The nanobody covers a patch of the addiction module antidote protein from Cyanophyceae where several helices and their adjoining loops meet. The surface mixes aliphatic side chains, polar groups and exposed backbone with a pair of acidic residues. Structures and effects on binding are presumably reasonable computational guesses, not measurements.

Target sequence: MKLRDISETFEADLQDSEFVQVYLEEAMHDGTPNLLVALRNVIQANEGMADIAQEVGVGRESLYKTLSETGNPHFATIEKVIKALGLRLTIAPAAMAKASSI

Starting nanobody: QVQLQESGGGLVQPGGSLRLSCAASGFTSRFYALSWVRQAPGEGREWVSSIQVVWGSTFYAKSVKGRFTIARDNVKNTLYLLMDSLKSDDTAVYYCAKSREPEDFENASWGQGTQVTVSS

A model of the two together, with the target as the first chain:
């Protein structure tokens, strides 16, 4: 199995709505820098960088830099990106976990 | 330039079926929704159904769920509305619309409309 084949499978997965939902949720659990990169990866896999940048009101290169490990966008920018992807943020009660090791 | 053209309207008896088509062209991205919106005589426009092009997700108004089916042919770039179990309340001009989000038509592009008449 070649690395190119693995990369092509991942890119195809980023065009699937069920995979993308899980992918973004896992990235959010890993922290904001991972979420930003995950959003960029989803946008790129769907050839959307120019369209999403226009919808958000920034340049294409600016959006690329914003959606990076070192980006620090306002939440309103993240919300606009998610909406422009045809996705929606939802809020759910946190699961009640057994008392932690504190 | 976005262009939307509906066809397939006509006169049908209650309980009958019709298929509407919308030829859609001029799009530069897949991040949009295509919708059917109808307007009965003397009334405002009423959302009927939408499809998100990028994800293929479909949405229906409660009044048509289970009777109408929205579909898109990616090869022909054609939007369809399959209408079954038609009622007199379904009589309207049916419009095809393009918008960024389903049900949000503030900046939508519109077709010219096709008349559907359900008469007893």
């Amino acid at each position: 199995m070649k690395l190119r084949d693995i990369s092509e499978t991942f890119e195809a997965d980023l065009q699937d709505s069920e995979f993308v939902q899980v992918y973004l949720e896992e990235a959010m659990h890993d922290g904001t820098p991972n979420l930003l990169v995950a959003l960029r990866n989803v946008i790129q896999a769907n050839e959307g960088m120019a369209d999403i940048a226009q919808e958000v009101g920034v340049g294409r290169e600016s959006l690329y830099k914003t959606l990076s490990e070192t980006g620090n966008p306002h939440f309103a920018t993240i919300e606009k990106v998610i909406k422009a992807l045809g996705l929606r943020l939802t809020i759910a009660p946190a699961a009640m976990a057994k008392a932690s090791s504190i | 330039q976005v262009q939307l053209q509906e066809s397939g309207g006509g006169l049908v008896q209650p309980g009958g079926s019709l298929r509407l088509s919308c030829a859609a062209s001029g799009f530069t991205s897949r991040f949009y929704a295509l919708s059917w919106v109808r307007q009965a005589p003397g009334e405002g426009r009423e959302w009927v159904s939408s499809i998100q092009v990028v994800w293929g997700s479909t949405f229906y108004a409660k009044s048509v769920k289970g009777r109408f089916t929205i579909a898109r042919d990616n090869v022909k770039n054609t939007l369809y509305l399959l209408m079954d179990s038609l009622k007199s309340d379904d009589t309207a001009v049916y419009y095809c619309a393009k918008s960024r989000e389903p049900e949000d038509f503030e900046n939508a592009s519109w077709g010219q409309g096709t008349q559907v008449t359900v008469s007893s």

Residues are numbered sequentially along each chain, not by an antibody scheme. Every replacement is in the binder, and each mutant is built on and compared with the reference, the best design so far.

## Mutant 1: S29N + E101W

S29, in CDR1, hydrogen-bonds to target D51, while E101, in CDR3, only grazes target K83. The mutant ranks far lower than the starting design, which remains the reference. No reliable binding mode emerges. Both side chains grow, so crowding is possible at either site.

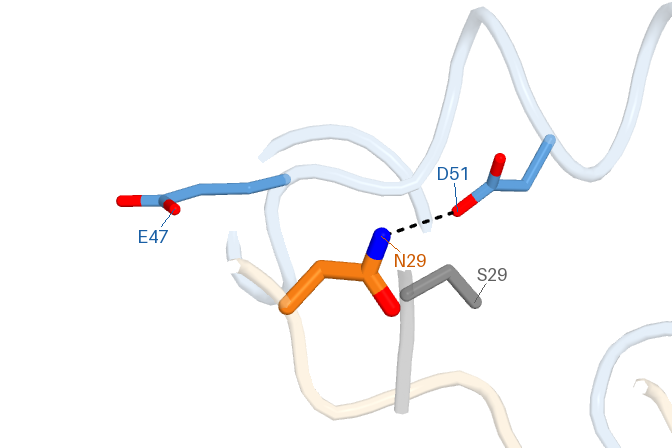
S29N is shown with the old side chain in gray, the new one in orange, and target E47 and D51 in blue. Dashes in these pictures mark polar contacts in a single prediction; only those that persist from model to model count as bonds in the text.

## Mutant 2: S29Q + W55H

S29 bonds to target D51. W55, in CDR2, lies against target Q15, S17, V20, G86 and L87 and hydrogen-bonds to the backbone of L85. This pair is predicted to bind much more weakly, and its placement is uncertain. Histidine probably covers too little of the tryptophan site, though the longer glutamine may also contribute.

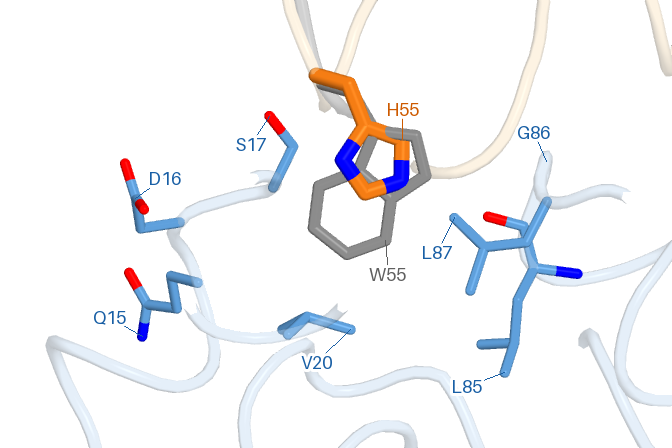
W55H is overlaid on the reference pose, near target Q15, S17, V20 and L85 to L87.

## Mutant 3: R30E + F31V

In CDR1, R30 brushes target N46, and F31 nestles among target N46, G48, I52 and L85. In silico, the mutant underperforms badly. Its contacts cannot be assigned. Valine may be too short to reach the hydrophobic side chains, and glutamate may be unwelcome near an acidic surface.

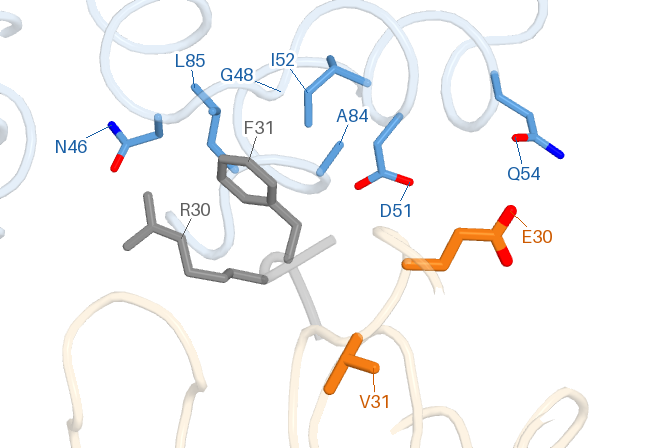
R30E + F31V is overlaid on the reference pose, with target N46, G48, D51, I52 and L85.

## Mutant 4: S29Y + W55L

The serine bonded to target D51 becomes aromatic, and the tryptophan over target V20 and L87 becomes aliphatic. The result ranks far below the reference, without a dependable pose. Leucine's side chain cannot hydrogen-bond to target L85, and tyrosine may not fit where serine does; either could explain the drop.

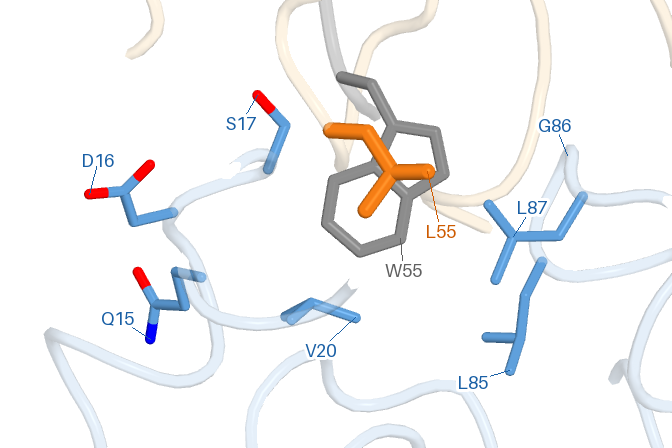
W55L appears beside target Q15, S17, V20, L85 and L87.

## Mutant 5: R30S + R100D

R30 has only marginal contact with target N46, whereas R100, in CDR3, forms salt bridges with target D51 and E55. Predicted binding is far weaker, and the nanobody finds no clear position. Repulsion between the new aspartate and the two target carboxylates is a likely cause, although R30S is not tested separately.

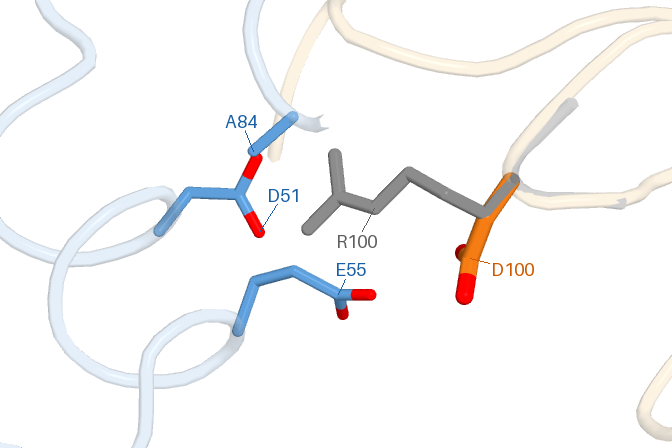
R100D is overlaid on the reference pose, next to target D51, E55 and A84.

## Mutant 6: F31T + W55Y

F31 rests against target I52 and L85, and W55 bonds to the backbone of that same leucine. The mutant underperforms by a wide margin in silico, leaving no trustworthy contacts to inspect. Threonine offers less hydrophobic surface than phenylalanine, and tyrosine holds its hydrogen-bond donor differently from tryptophan, so both sites may suffer.

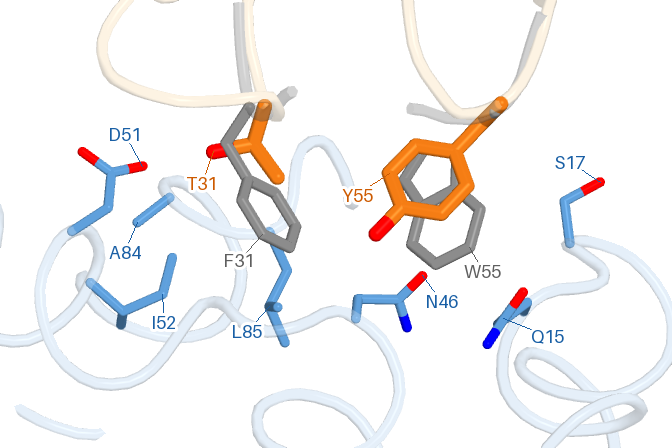
F31T + W55Y is overlaid on the reference pose, among target Q15, S17, N46, I52 and L85.

## Mutant 7: Q52T + R100I

Binder Q52, in CDR2, hydrogen-bonds to the backbone of target G86, and R100 pairs with target D51 and E55. This combination ranks much lower, with its docking unresolved. Threonine may fall short of the backbone, and isoleucine offers the acids neither charge nor a hydrogen bond.

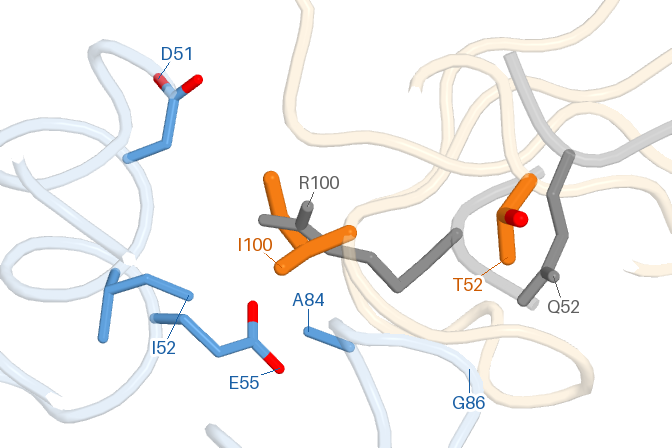
Q52T + R100I is shown with target D51, I52, E55, A84 and G86.

## Mutant 8: A33S + V53I

Neither A33 in CDR1 nor V53 in CDR2 touches the target consistently. The mutant ranks higher and becomes the reference, carrying both replacements forward.

The new residues also lack steady contacts, but their neighbors change partners. Binder F31 gains target I43, binder V54 gains target N46, and binder W55 trades target S17 and G86 for Q21. A shift in how the loops sit is plausible, though the contacts do not reveal which replacement matters or why.

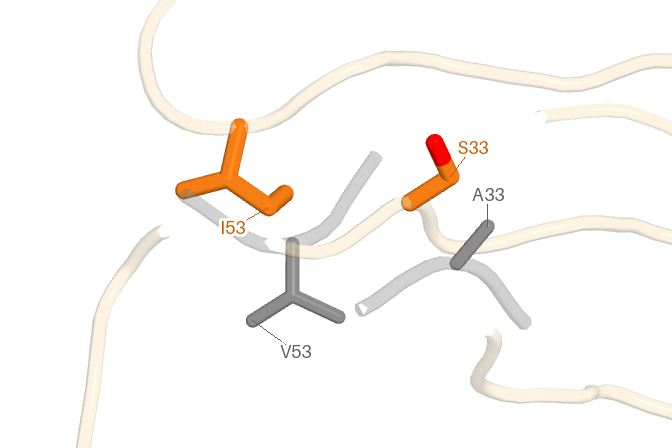
A33S + V53I is shown with no target residue close enough to draw.

## Mutant 9: W55L + E101W

In the new reference, W55 contacts target V20, Q21, L24, L85 and L87, with hydrogen bonds to Q21 and the L85 backbone. E101 still only skims target K83. The mutant is predicted to bind far more weakly and cannot be placed reliably. Each replacement has appeared in an earlier large loss, but neither alone. Removing the broad indole ring is a reasonable suspect.

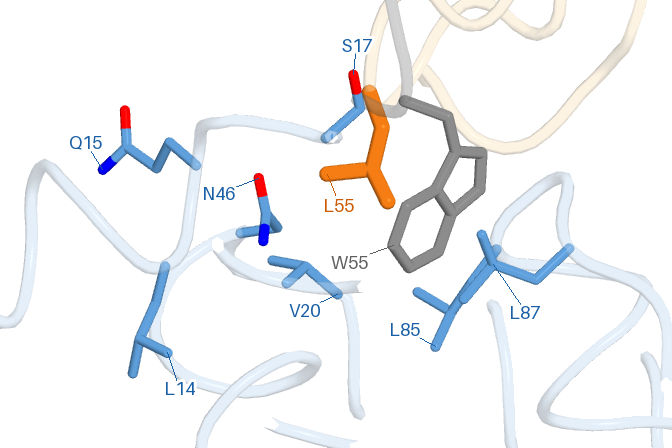
W55L is shown among target L14, S17, V20, L85 and L87.

## Mutant 10: S29G + R100T

S29 bonds to target D51, while R100 bridges target D51 and E55 and now also bonds to the backbone of A84. The mutant ranks lower, so the reference stands.

The complex remains defined. G29 hardly reaches target D51, and T100 hydrogen-bonds to target E55 and touches A84, without salt bridges. Elsewhere, F31 loses target I43, W55 exchanges target Q21 and L87 for Q15 and S17, and E101 settles against target K83. Small residues seem to fit here, probably at the cost of a looser hold on the acidic pair.

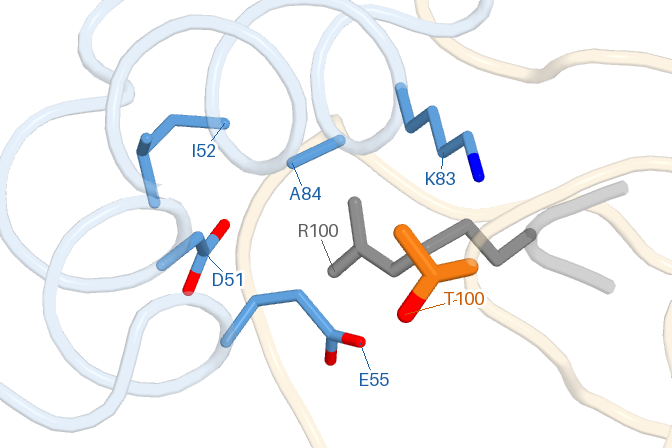
R100T appears with target D51, E55, K83 and A84.

## Mutant 11: G56N + R100Y

G56, in CDR2, lightly touches target S17, and R100 engages target D51, E55 and A84. The pair underperforms severely in silico, and no convincing complex forms. Tyrosine keeps bulk but gives up the charge that suits the acids. Asparagine might also disturb a turn that relies on glycine's flexibility.

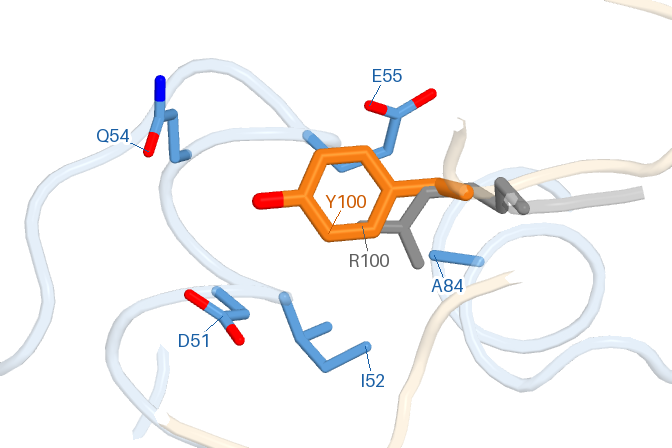
R100Y is shown near target D51, I52, E55 and A84.

## Mutant 12: V54Y + F105L

V54, in CDR2, leans on target N46, while F105, in CDR3, has no lasting target contact. Predicted to bind more tightly, this mutant takes over as the reference.

Y54 hydrogen-bonds to target N46 and the backbone of L14, and also lies against S17. Binder W55 regains target S17 and E101 forms a salt bridge with target K83, although F31 loses target I43 and G48. The ring probably fills space that valine leaves open, but an indirect contribution from F105L cannot be excluded.

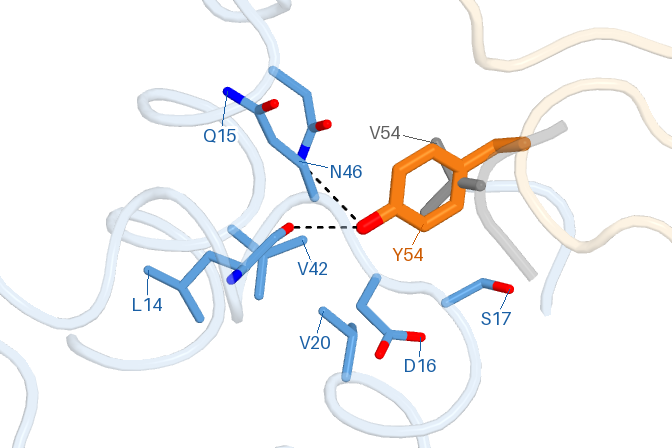
V54Y is shown with target L14, Q15, S17, V20 and N46.

## Mutant 13: R30S + W55H

R30 sits at the fringe of target Q15 and N46. W55 spans target S17, V20, Q21, G86 and L87 and bonds to the L85 backbone. The mutant ranks far lower, with no settled orientation. Both histidine variants fare alike despite different accompanying replacements, suggesting that the smaller ring cannot match the indole's reach and area.

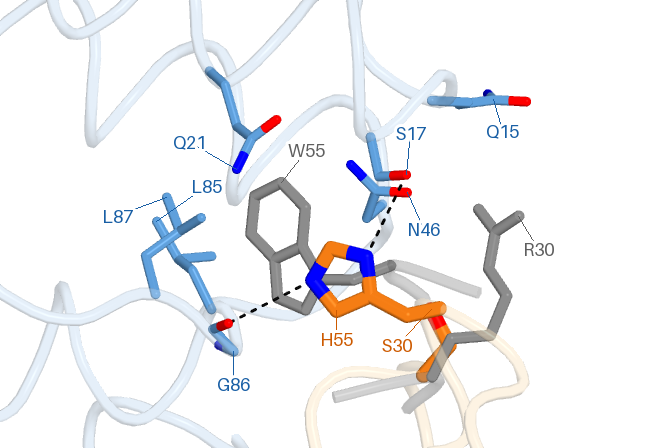
R30S + W55H appears with target Q15, S17, Q21, N46 and L85 to L87.

## Mutant 14: Y54I + W55S

Y54 bonds to target L14 and N46, while W55 covers the adjacent surface around target V20 and L87. Binding is predicted to be much weaker, and the new contacts are indeterminate. Removing both rings presumably strips CDR2 of much of its packing surface.

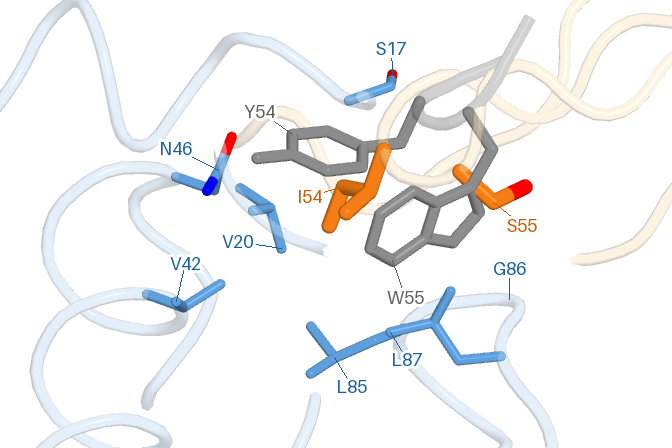
Y54I + W55S is shown beside target S17, V20, N46, L85 and L87.

## Mutant 15: R30K + Y54F

R30 makes glancing contact with target Q15 and N46, and Y54 hydrogen-bonds to target L14 and N46. The mutant outperforms the reference in silico, and both replacements are kept.

K30 has no persistent target contact. F54 gives up the hydrogen bonds and lies against target Q15, S17, V20 and N46. The hydroxyl thus appears dispensable, perhaps because its bonds do not repay the cost of removing it from water. The gain could also owe something to R30K.

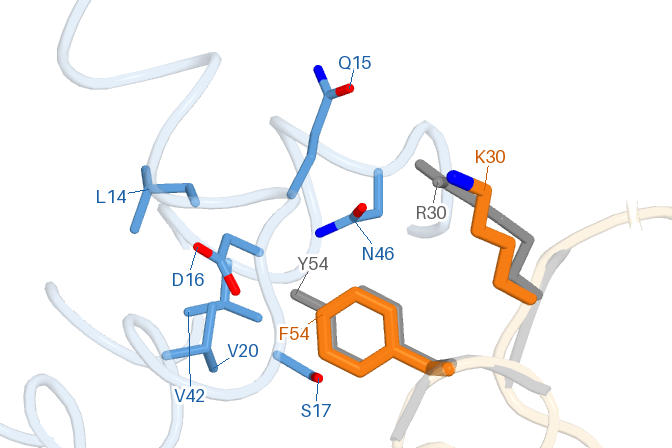
R30K + Y54F is shown with target L14, Q15, S17, V20 and N46.

## Mutant 16: W55F + R100S

W55 covers target S17, V20, Q21, G86 and L87 and bonds to L85, while R100 holds target D51, E55 and A84. The mutant ranks far lower and is set aside.

F55 still touches target S17, L85, G86 and L87, but loses V20, Q21 and the hydrogen bond. S100 hydrogen-bonds to target E55 in place of the salt bridges. Binder S29 loses its packing against target D51, and binder Q52 touches target G86 without bonding to it. Since a small hydroxyl residue at position 100 accompanies a milder loss in mutant 10, W55F probably adds to the damage, though the backgrounds differ.

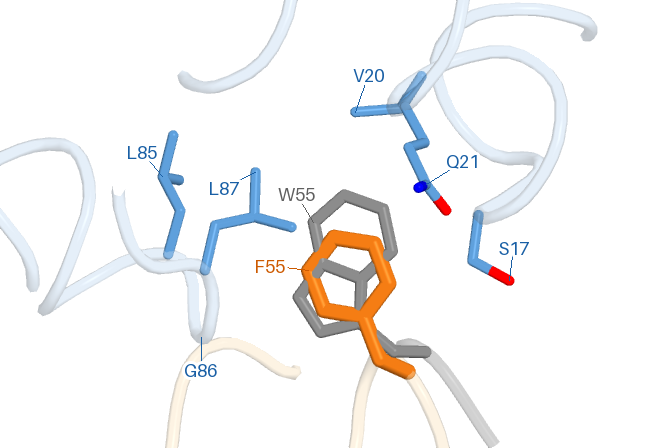
W55F appears among target S17, V20, Q21, L85, G86 and L87.

## The resulting design

Mutant 15 is the best design, carrying R30K + A33S + V53I + V54F + F105L relative to the start. It ranks far higher than the starting nanobody, and its interface is predicted with moderate confidence.

Final sequence: QVQLQESGGGLVQPGGSLRLSCAASGFTSKFYSLSWVRQAPGEGREWVSSIQIFWGSTFYAKSVKGRFTIARDNVKNTLYLLMDSLKSDDTAVYYCAKSREPEDLENASWGQGTQVTVSS

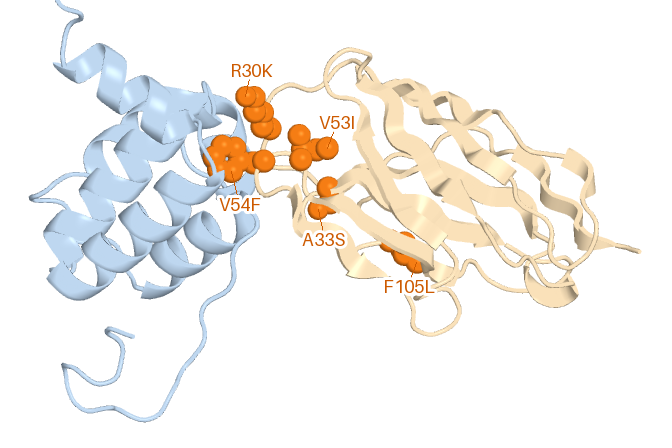
The final complex is shown with the target in pale blue, the binder in pale orange, and side chains that differ from the start as orange spheres.

## What the predictions favor

The predictions favor aromatic side chains over the target's hydrophobic and neutral polar surface. Tryptophan at binder position 55 combines broad packing around target V20 and L87 with a hydrogen bond to the L85 backbone. Position 54 suits a ring against target S17 and N46, with phenylalanine in the best design, and binder F31 covers target I52 and L85.

Polar partners complete the modelled interface. Binder R100 supplies a long, positive side chain for target D51 and E55, and S29 offers target D51 a small hydroxyl group. Binder Q52 reaches the backbone of target G86, and E101 pairs with target K83. Modest replacements at positions 30, 33, 53 and 105, which have little direct contact, accompany gains and may act indirectly.

The predictions disfavor replacing W55, even with another aromatic residue, as well as shrinking F31, enlarging S29, or removing the charge of R100. Because replacements come in pairs, these preferences are inferences, best supported at positions 55 and 100, where many different combinations all rank lower.